Researcher: The target is small ribosomal subunit protein bS16 from Acidobacterium capsulatum.

Target sequence: MVMIRLARMGARKQPYYRIVVIEKRSARNGRSLEVVGTYNPRTNPASVELKRDRIDYWTGKGAQMSDRVAKLVQQNPAPAAA

Starting nanobody, numbered sequentially along the chain: QWQLVESGGGLVQAGGSLRLSCTASGFTDPIGYMGWYRQTAGNEREWVAFILSSGNIDYADSVKGRFTISRDNAKNTVYLQMNSLKPEDTAVYYCATMTLSDYKMRRYWGQGTPVTVSS

A model of the two together, with the target as the first chain:
Amino acid sequence: MVMIRLARMGARKQPYYRIVVIEKRSARNGRSLEVVGTYNPRTNPASVELKRDRIDYWTGKGAQMSDRVAKLVQQNPAPAAA
Amino acid sequence: QWQLVESGGGLVQAGGSLRLSCTASGFTDPIGYMGWYRQTAGNEREWVAFILSSGNIDYADSVKGRFTISRDNAKNTVYLQMNSLKPEDTAVYYCATMTLSDYKMRRYWGQGTPVTVSS
Repeated sequence: MVMIRLARMGARKQPYYRIVVIEKRSARNGRSLEVVGTYNPRTNPASVELKRDRIDYWTGKGAQMSDRVAKLVQQNPAPAAA
Repeated sequence: QWQLVESGGGLVQAGGSLRLSCTASGFTDPIGYMGWYRQTAGNEREWVAFILSSGNIDYADSVKGRFTISRDNAKNTVYLQMNSLKPEDTAVYYCATMTLSDYKMRRYWGQGTPVTVSS
């Protein structure tokens, strides 16, 4: 099963997250298939960068978002097509 | 009470065509994606195609140029036109939708419609 989840990264004093697509079949923190965004909670306001076309692609293919990723996506929507 | 109703499957000769449809009803949240998956015995469901409410479309490499997905937003219906069918397209085809609300992604599946392509 493919998941979209946060992966903590960065230096010890500036932790931030990549939003990553991973294969969960092994039940281990497996290989990242693609990075589809970033989340820096320490900025004001928090910095969220979403590769929406890639997120849409993977969710269309059946990837499951973690609740944390779903929250970021819902709180940072793309502009609606008219 | 949500419902996904697929139709259009059946038996067809190689080189033939089928058109699948799936109508969504009873959803309380906006439907972000509609798409098709297929599954053969003993394997995981394989993505085939999706269409967004904006009209953006993508296909699996194995079906590009042969399958066409379309959507009628007024009817909440997605269609999959399958042309130039091959025996390896034999599978149960599932309609799928996704909603995103209350900070949760929810995915919904139809019951599946069998497609058999004989050589």

Modeller: All structures and binding effects here are predicted by computation, and none is measured in a laboratory.

Researcher: What does the first step, Y33→F + Y103→T in the binder's CDR1 and CDR3, do?

Modeller: Predicted affinity falls. Binder Y103 originally rests against target K71 and Q74, with a backbone hydrogen bond to Q74, while Y33 only grazes target T59. Losing the ring at 103 may be the cost, but the variant has no reliable pose and the substitutions cannot be separated. The starting design remains the parent sequence, the best so far.

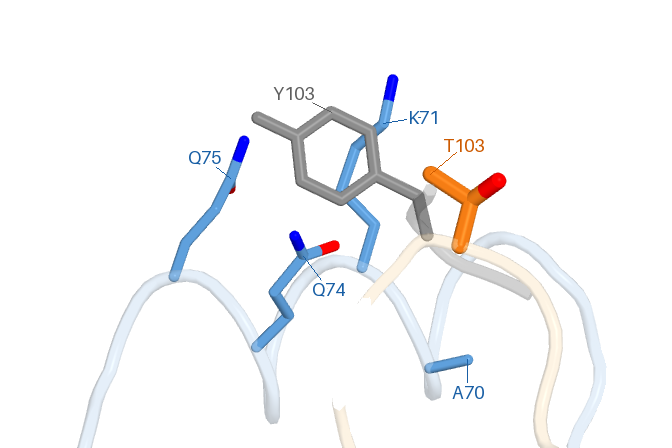
Y103→T, with the old side chain in gray, the new one in orange and target A70, K71, Q74 and Q75 in blue. Dashes in these pictures mark polar contacts in a single prediction; the description keeps to bonds found in a majority of the models.

Researcher: How about F50→N in CDR2?

Modeller: It is predicted to be damaging. F50 lies against target Y57 and G60, near the end of a helix. Asparagine may be too short to reach them, though its placement is uncertain.

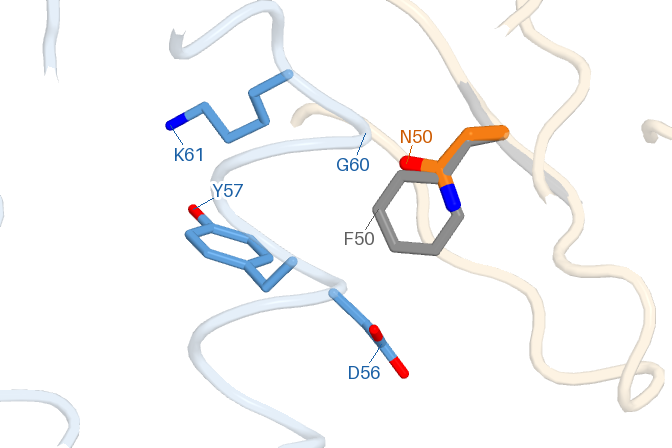
F50→N laid onto the parent's pose, with target D56, Y57, G60 and K61.

Researcher: And L100→F + R107→L, both in CDR3?

Modeller: The predicted effect is negative. In the parent, L100 touches target A70, V73 and Q74, while R107 hydrogen-bonds to the backbone of target T59 and A63 and lies against G62. A leucine side chain cannot make those bonds, but either substitution could be responsible, and no dependable pose emerges.

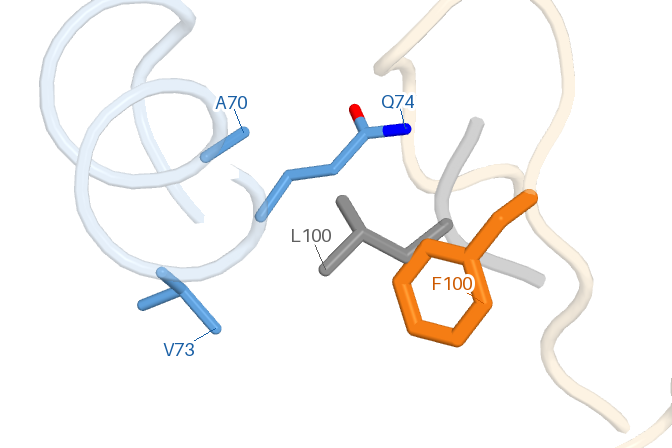
L100→F laid onto the parent's pose, with target A70, V73 and Q74.

Researcher: What happens with G32→R + N56→T, in CDR1 and CDR2?

Modeller: Predicted affinity rises, and this becomes the parent sequence. Neither old residue has a steady contact. Now R32 lies against target D56 and forms a salt bridge with it, while binder T56 hydrogen-bonds to target D53. A positive charge and a hydroxyl plausibly suit these two acidic helix residues, although this step cannot divide the credit.

Binder L52 and S54 also gain contacts with target D53, and M98 with target T59. Binder Y37 loses its bonds to the backbone of target K61 and G62, and L100 leaves target A70.

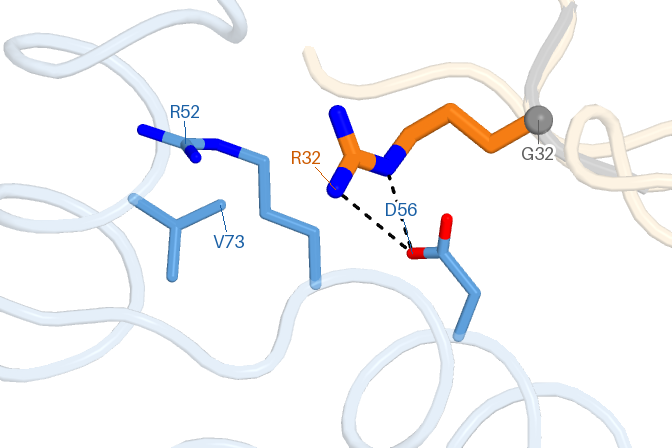
G32→R with target R52, D56 and V73, the old binder laid onto the new pose.

Researcher: What about Y33→P in CDR1?

Modeller: Predicted affinity is lower. Y33 sits against target G60 in this parent. Proline removes the aromatic ring and may distort the loop, but the variant cannot be placed with confidence.

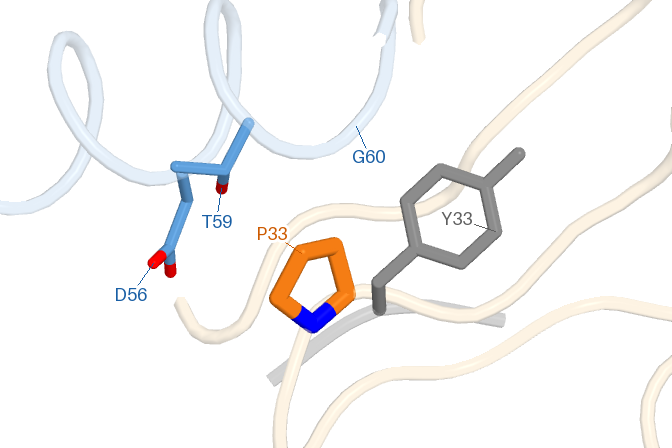
Y33→P beside target D56, T59 and G60.

Researcher: What does R32→G do on its own?

Modeller: Predicted affinity falls sharply. Glycine has no side chain to pair with target D56, and the pose becomes uncertain. Because binder T56 stays, this isolates the arginine as important to the parent sequence.

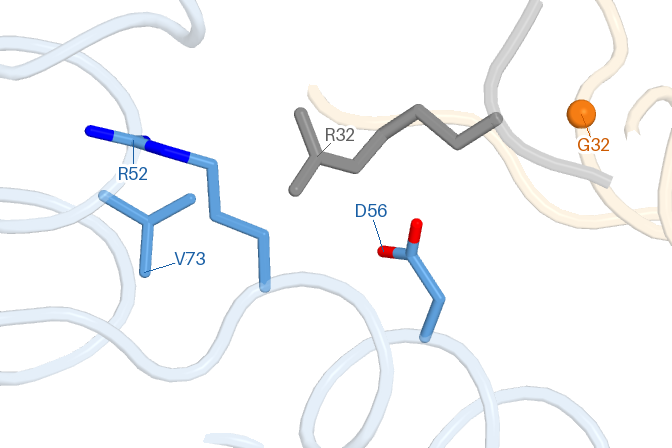
R32→G beside target R52, D56 and V73.

Researcher: How does Y33→G + D58→F, in CDR1 and CDR2, fare?

Modeller: It is predicted to be severely damaging. Binder D58 contacts and hydrogen-bonds to target Y57 and forms a salt bridge with K61. Phenylalanine can supply neither polar interaction, and glycine removes the ring that meets target G60. Both losses may matter, but there is no trustworthy pose to inspect.

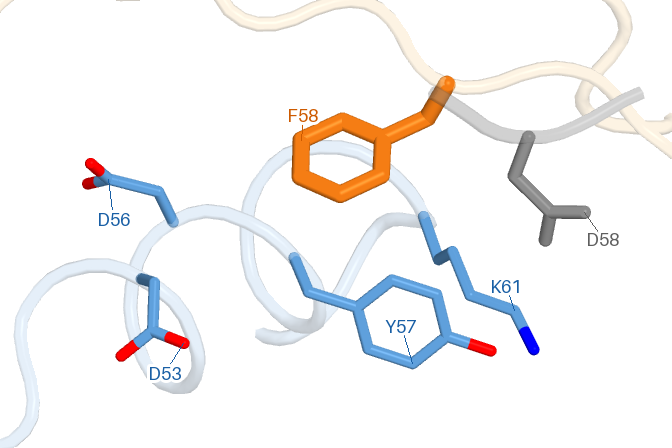
D58→F with target D53, D56, Y57 and K61.

Researcher: And R32→I + L52→Y, in the same two loops?

Modeller: Predicted affinity is much lower. Isoleucine lacks the charge to pair with target D56, and tyrosine may fit poorly where L52 nestles against target D53, D56 and Y57. With two changes and no settled pose, the blame cannot be apportioned.

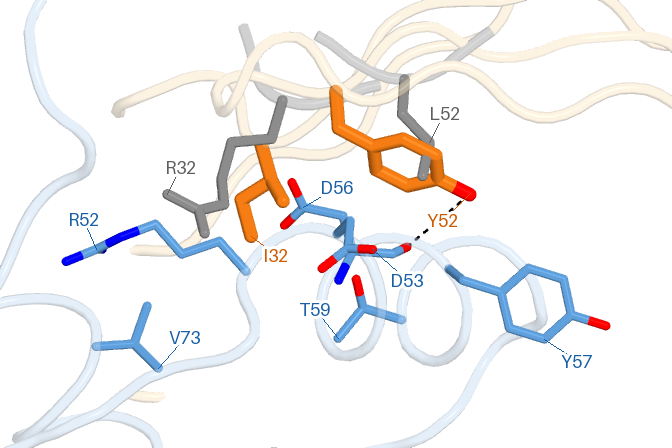
R32→I + L52→Y with target residues including D53, D56 and Y57.

Researcher: What does R32→S give?

Modeller: The predicted effect is negative. Serine is short and neutral, so it presumably cannot replace the salt bridge to target D56. Its pose is unresolved, and the contacts do not explain why it costs less than glycine.

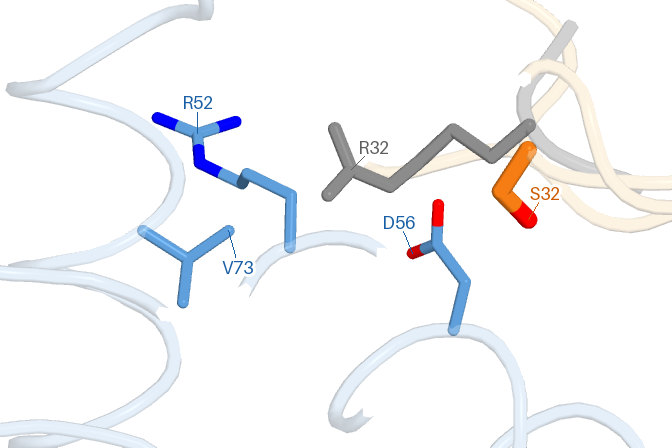
R32→S near target R52, D56 and V73.

Researcher: What about F50→Q in CDR2?

Modeller: Predicted affinity rises greatly, making this the parent sequence. F50 rests against target Y57, G60 and K61. Glutamine keeps the G60 contact and hydrogen-bonds to the backbone of Y57 and K61. This helix end seems to suit an amide with enough reach, which asparagine, one carbon shorter, may lack. Binder Y37 also regains its bond to the backbone of target G62, while L100 picks up target M65 and Y103 target Q75.

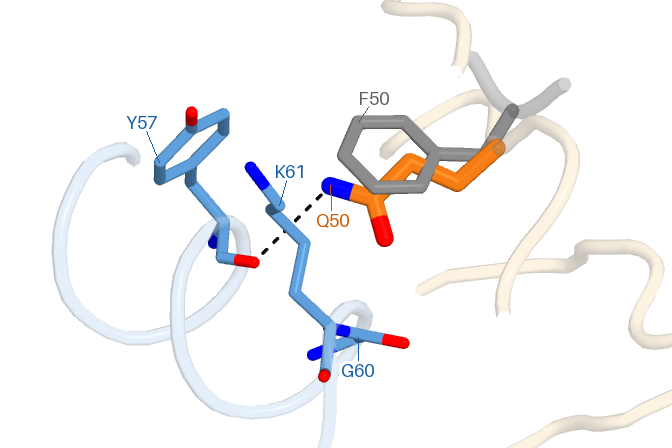
F50→Q with target Y57, G60 and K61.

Researcher: How does Y33→W in CDR1 compare?

Modeller: It is predicted to be advantageous and joins the parent sequence. Tyrosine touches target T59 and G60. Tryptophan keeps both, extends to D56 and hydrogen-bonds to T59. Its broader ring, which carries an NH donor, probably matches this helix face better.

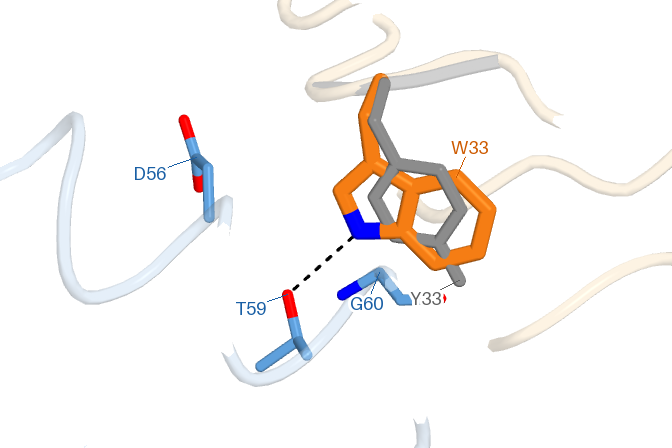
Y33→W against target D56, T59 and G60.

Researcher: And K104→N in CDR3?

Modeller: Predicted affinity falls steeply. K104 forms a salt bridge with target D67, which the shorter, uncharged asparagine hardly reaches. Binder L100 also loses its contact with target M65 and its backbone bond to Q74, and Y103 leaves target Q75. New hydrogen bonds from binder D58 and R107 apparently do not compensate, suggesting that the charge pair helps hold CDR3 in place.

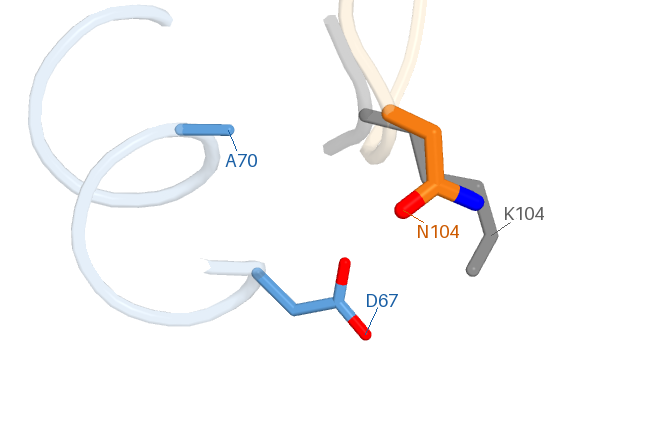
K104→N with target D67 and A70.

Researcher: What happens with L100→Y in that loop?

Modeller: It is predicted to be tolerated, with essentially no change, so the parent sequence keeps leucine. Both residues contact target M65, V73 and Q74 and bond to Q74 through their own backbone. Tyrosine also reaches target A70, without evident benefit.

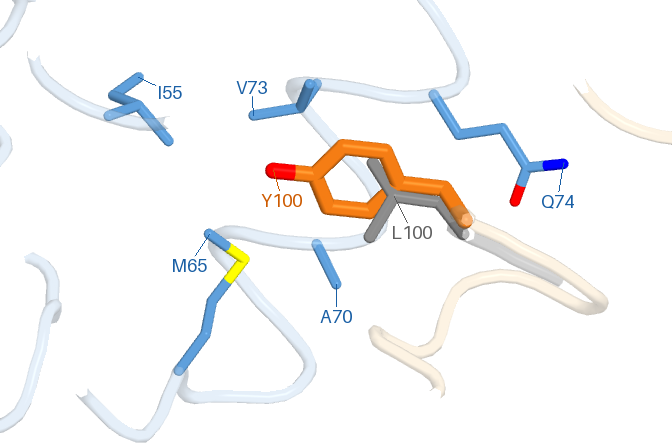
L100→Y among target I55, M65, A70, V73 and Q74.

Researcher: What about L52→Y alone, in CDR2?

Modeller: Predicted affinity is lower. Tyrosine retains leucine's contacts with target D56 and Y57 but loses D53. Binder Q50 loses its bonds to the backbone of target Y57 and K61, and Y37 its bond to target G62. The bulkier ring may nudge those neighbours out of position.

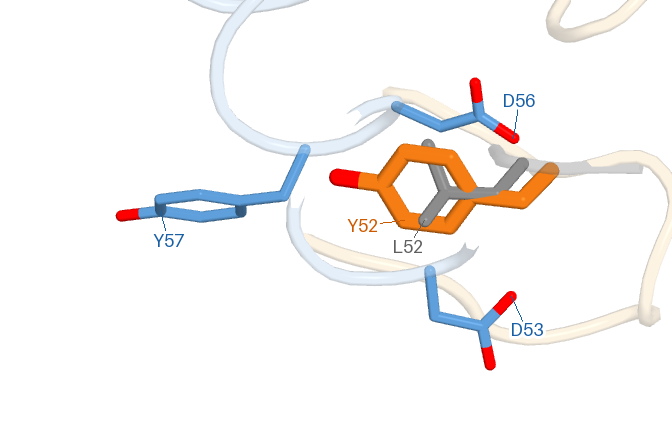
L52→Y beside target D53, D56 and Y57.

Researcher: How does Y103→V in CDR3 fare?

Modeller: The predicted effect is strongly negative. Y103 spans target K71, Q74 and Q75, and its backbone bonds to Q74. Valine merely brushes Q74, and binder L100 loses its own backbone bond there, although D58 gains a bond to target Y57. A small branched side chain seems unable to cover this stretch of helix.

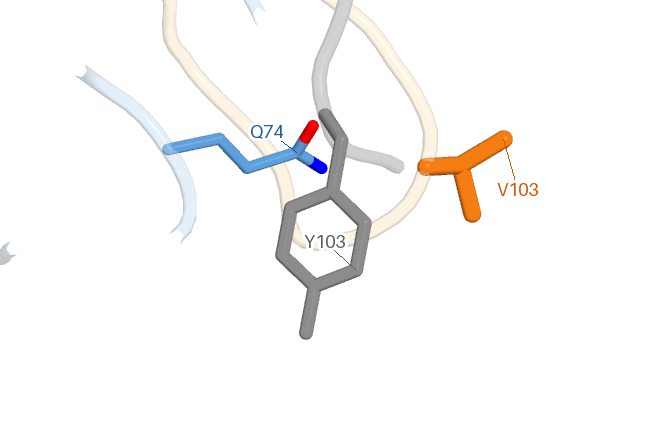
Y103→V with target Q74, the old binder laid onto the new pose.

Researcher: What does R32→G do now that the binder carries Q50 and W33?

Modeller: Predicted affinity is again far lower. The salt bridge to target D56 is no longer possible, and no convincing pose remains. Q50 and W33 apparently cannot cover for the arginine.

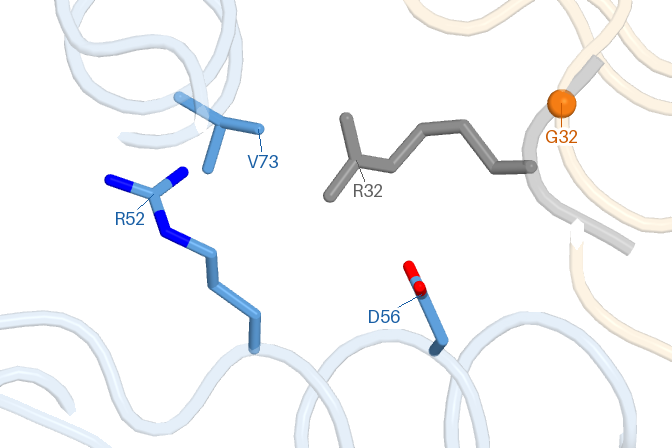
R32→G with target R52, D56 and V73.

Researcher: And W33→Y + D102→S, in CDR1 and CDR3?

Modeller: The pair is predicted to be damaging. Tyrosine still meets target T59 and G60 but gives up the D56 contact and the hydrogen bond to T59. Binder Q50 also loses its bond to the backbone of target K61. Position 102 only skims target Q74 either way. The earlier Y33→W step points to position 33 as the likelier cause, though D102→S is not isolated.

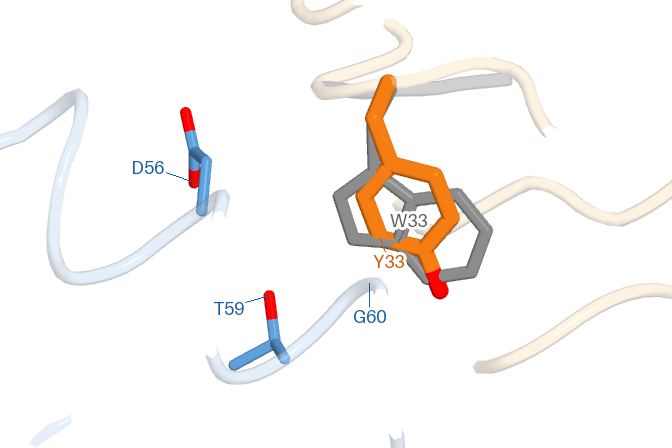
W33→Y beside target D56, T59 and G60.

Researcher: What about W33→L?

Modeller: Predicted affinity falls. Leucine touches target D56 and G60 but loses T59 altogether. Binder Y37 and Q50 lose their bonds to the backbone of target G62 and K61 respectively, and L52 leaves target Y57. New bonds from binder D102 and R107 seem insufficient to make up for the missing ring.

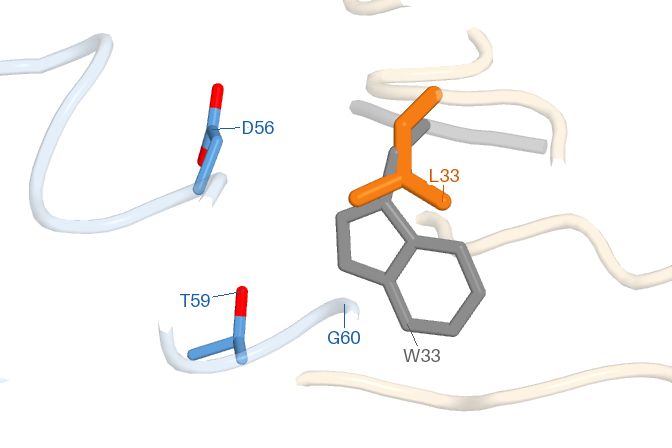
W33→L with target D56, T59 and G60.

Researcher: Which design comes out best overall?

Modeller: It carries G32→R + Y33→W + F50→Q + N56→T. Its predicted affinity is much higher than the starting design's, and its interface is modelled with confidence.

Final sequence: QWQLVESGGGLVQAGGSLRLSCTASGFTDPIRWMGWYRQTAGNEREWVAQILSSGTIDYADSVKGRFTISRDNAKNTVYLQMNSLKPEDTAVYYCATMTLSDYKMRRYWGQGTPVTVSS

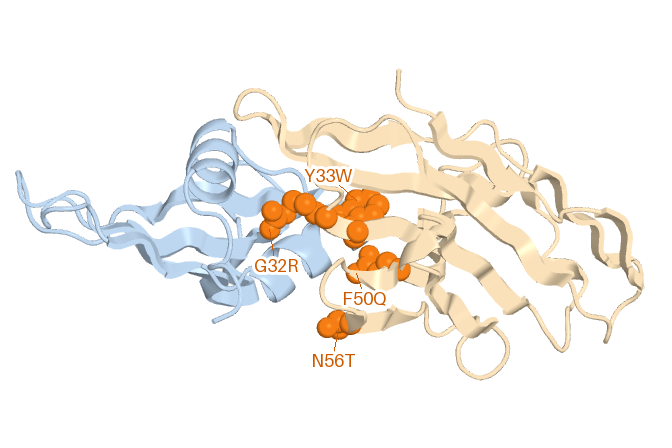
The final complex, with the target pale blue, the binder pale orange and the side chains that differ from the start as orange spheres.

Researcher: What does this target want from a binder?

Modeller: The predictions favor long, positive side chains facing two target aspartates: binder R32 at D56 and K104 at D67. Target D53 takes hydrogen bonds from binder S54 and T56, though their separate value is untested.

Around target Y57 to A63, they favor hydrogen bonds to the backbone, supplied by binder Q50, Y37 and R107, with the clearest evidence for glutamine at 50. Broad aromatic side chains suit the helix faces, with binder W33 over target T59 and G60 and Y103 along target K71, Q74 and Q75. Binder position 52 prefers leucine to tyrosine, while 100 accepts either.

The predictions argue most strongly against removing the binder's charge at 32 or 104, or shrinking 103. They also disfavor asparagine at 50 and proline or leucine at 33. Hydrophobic replacements for binder D58 and R107 deserve caution, although that evidence comes only from paired substitutions.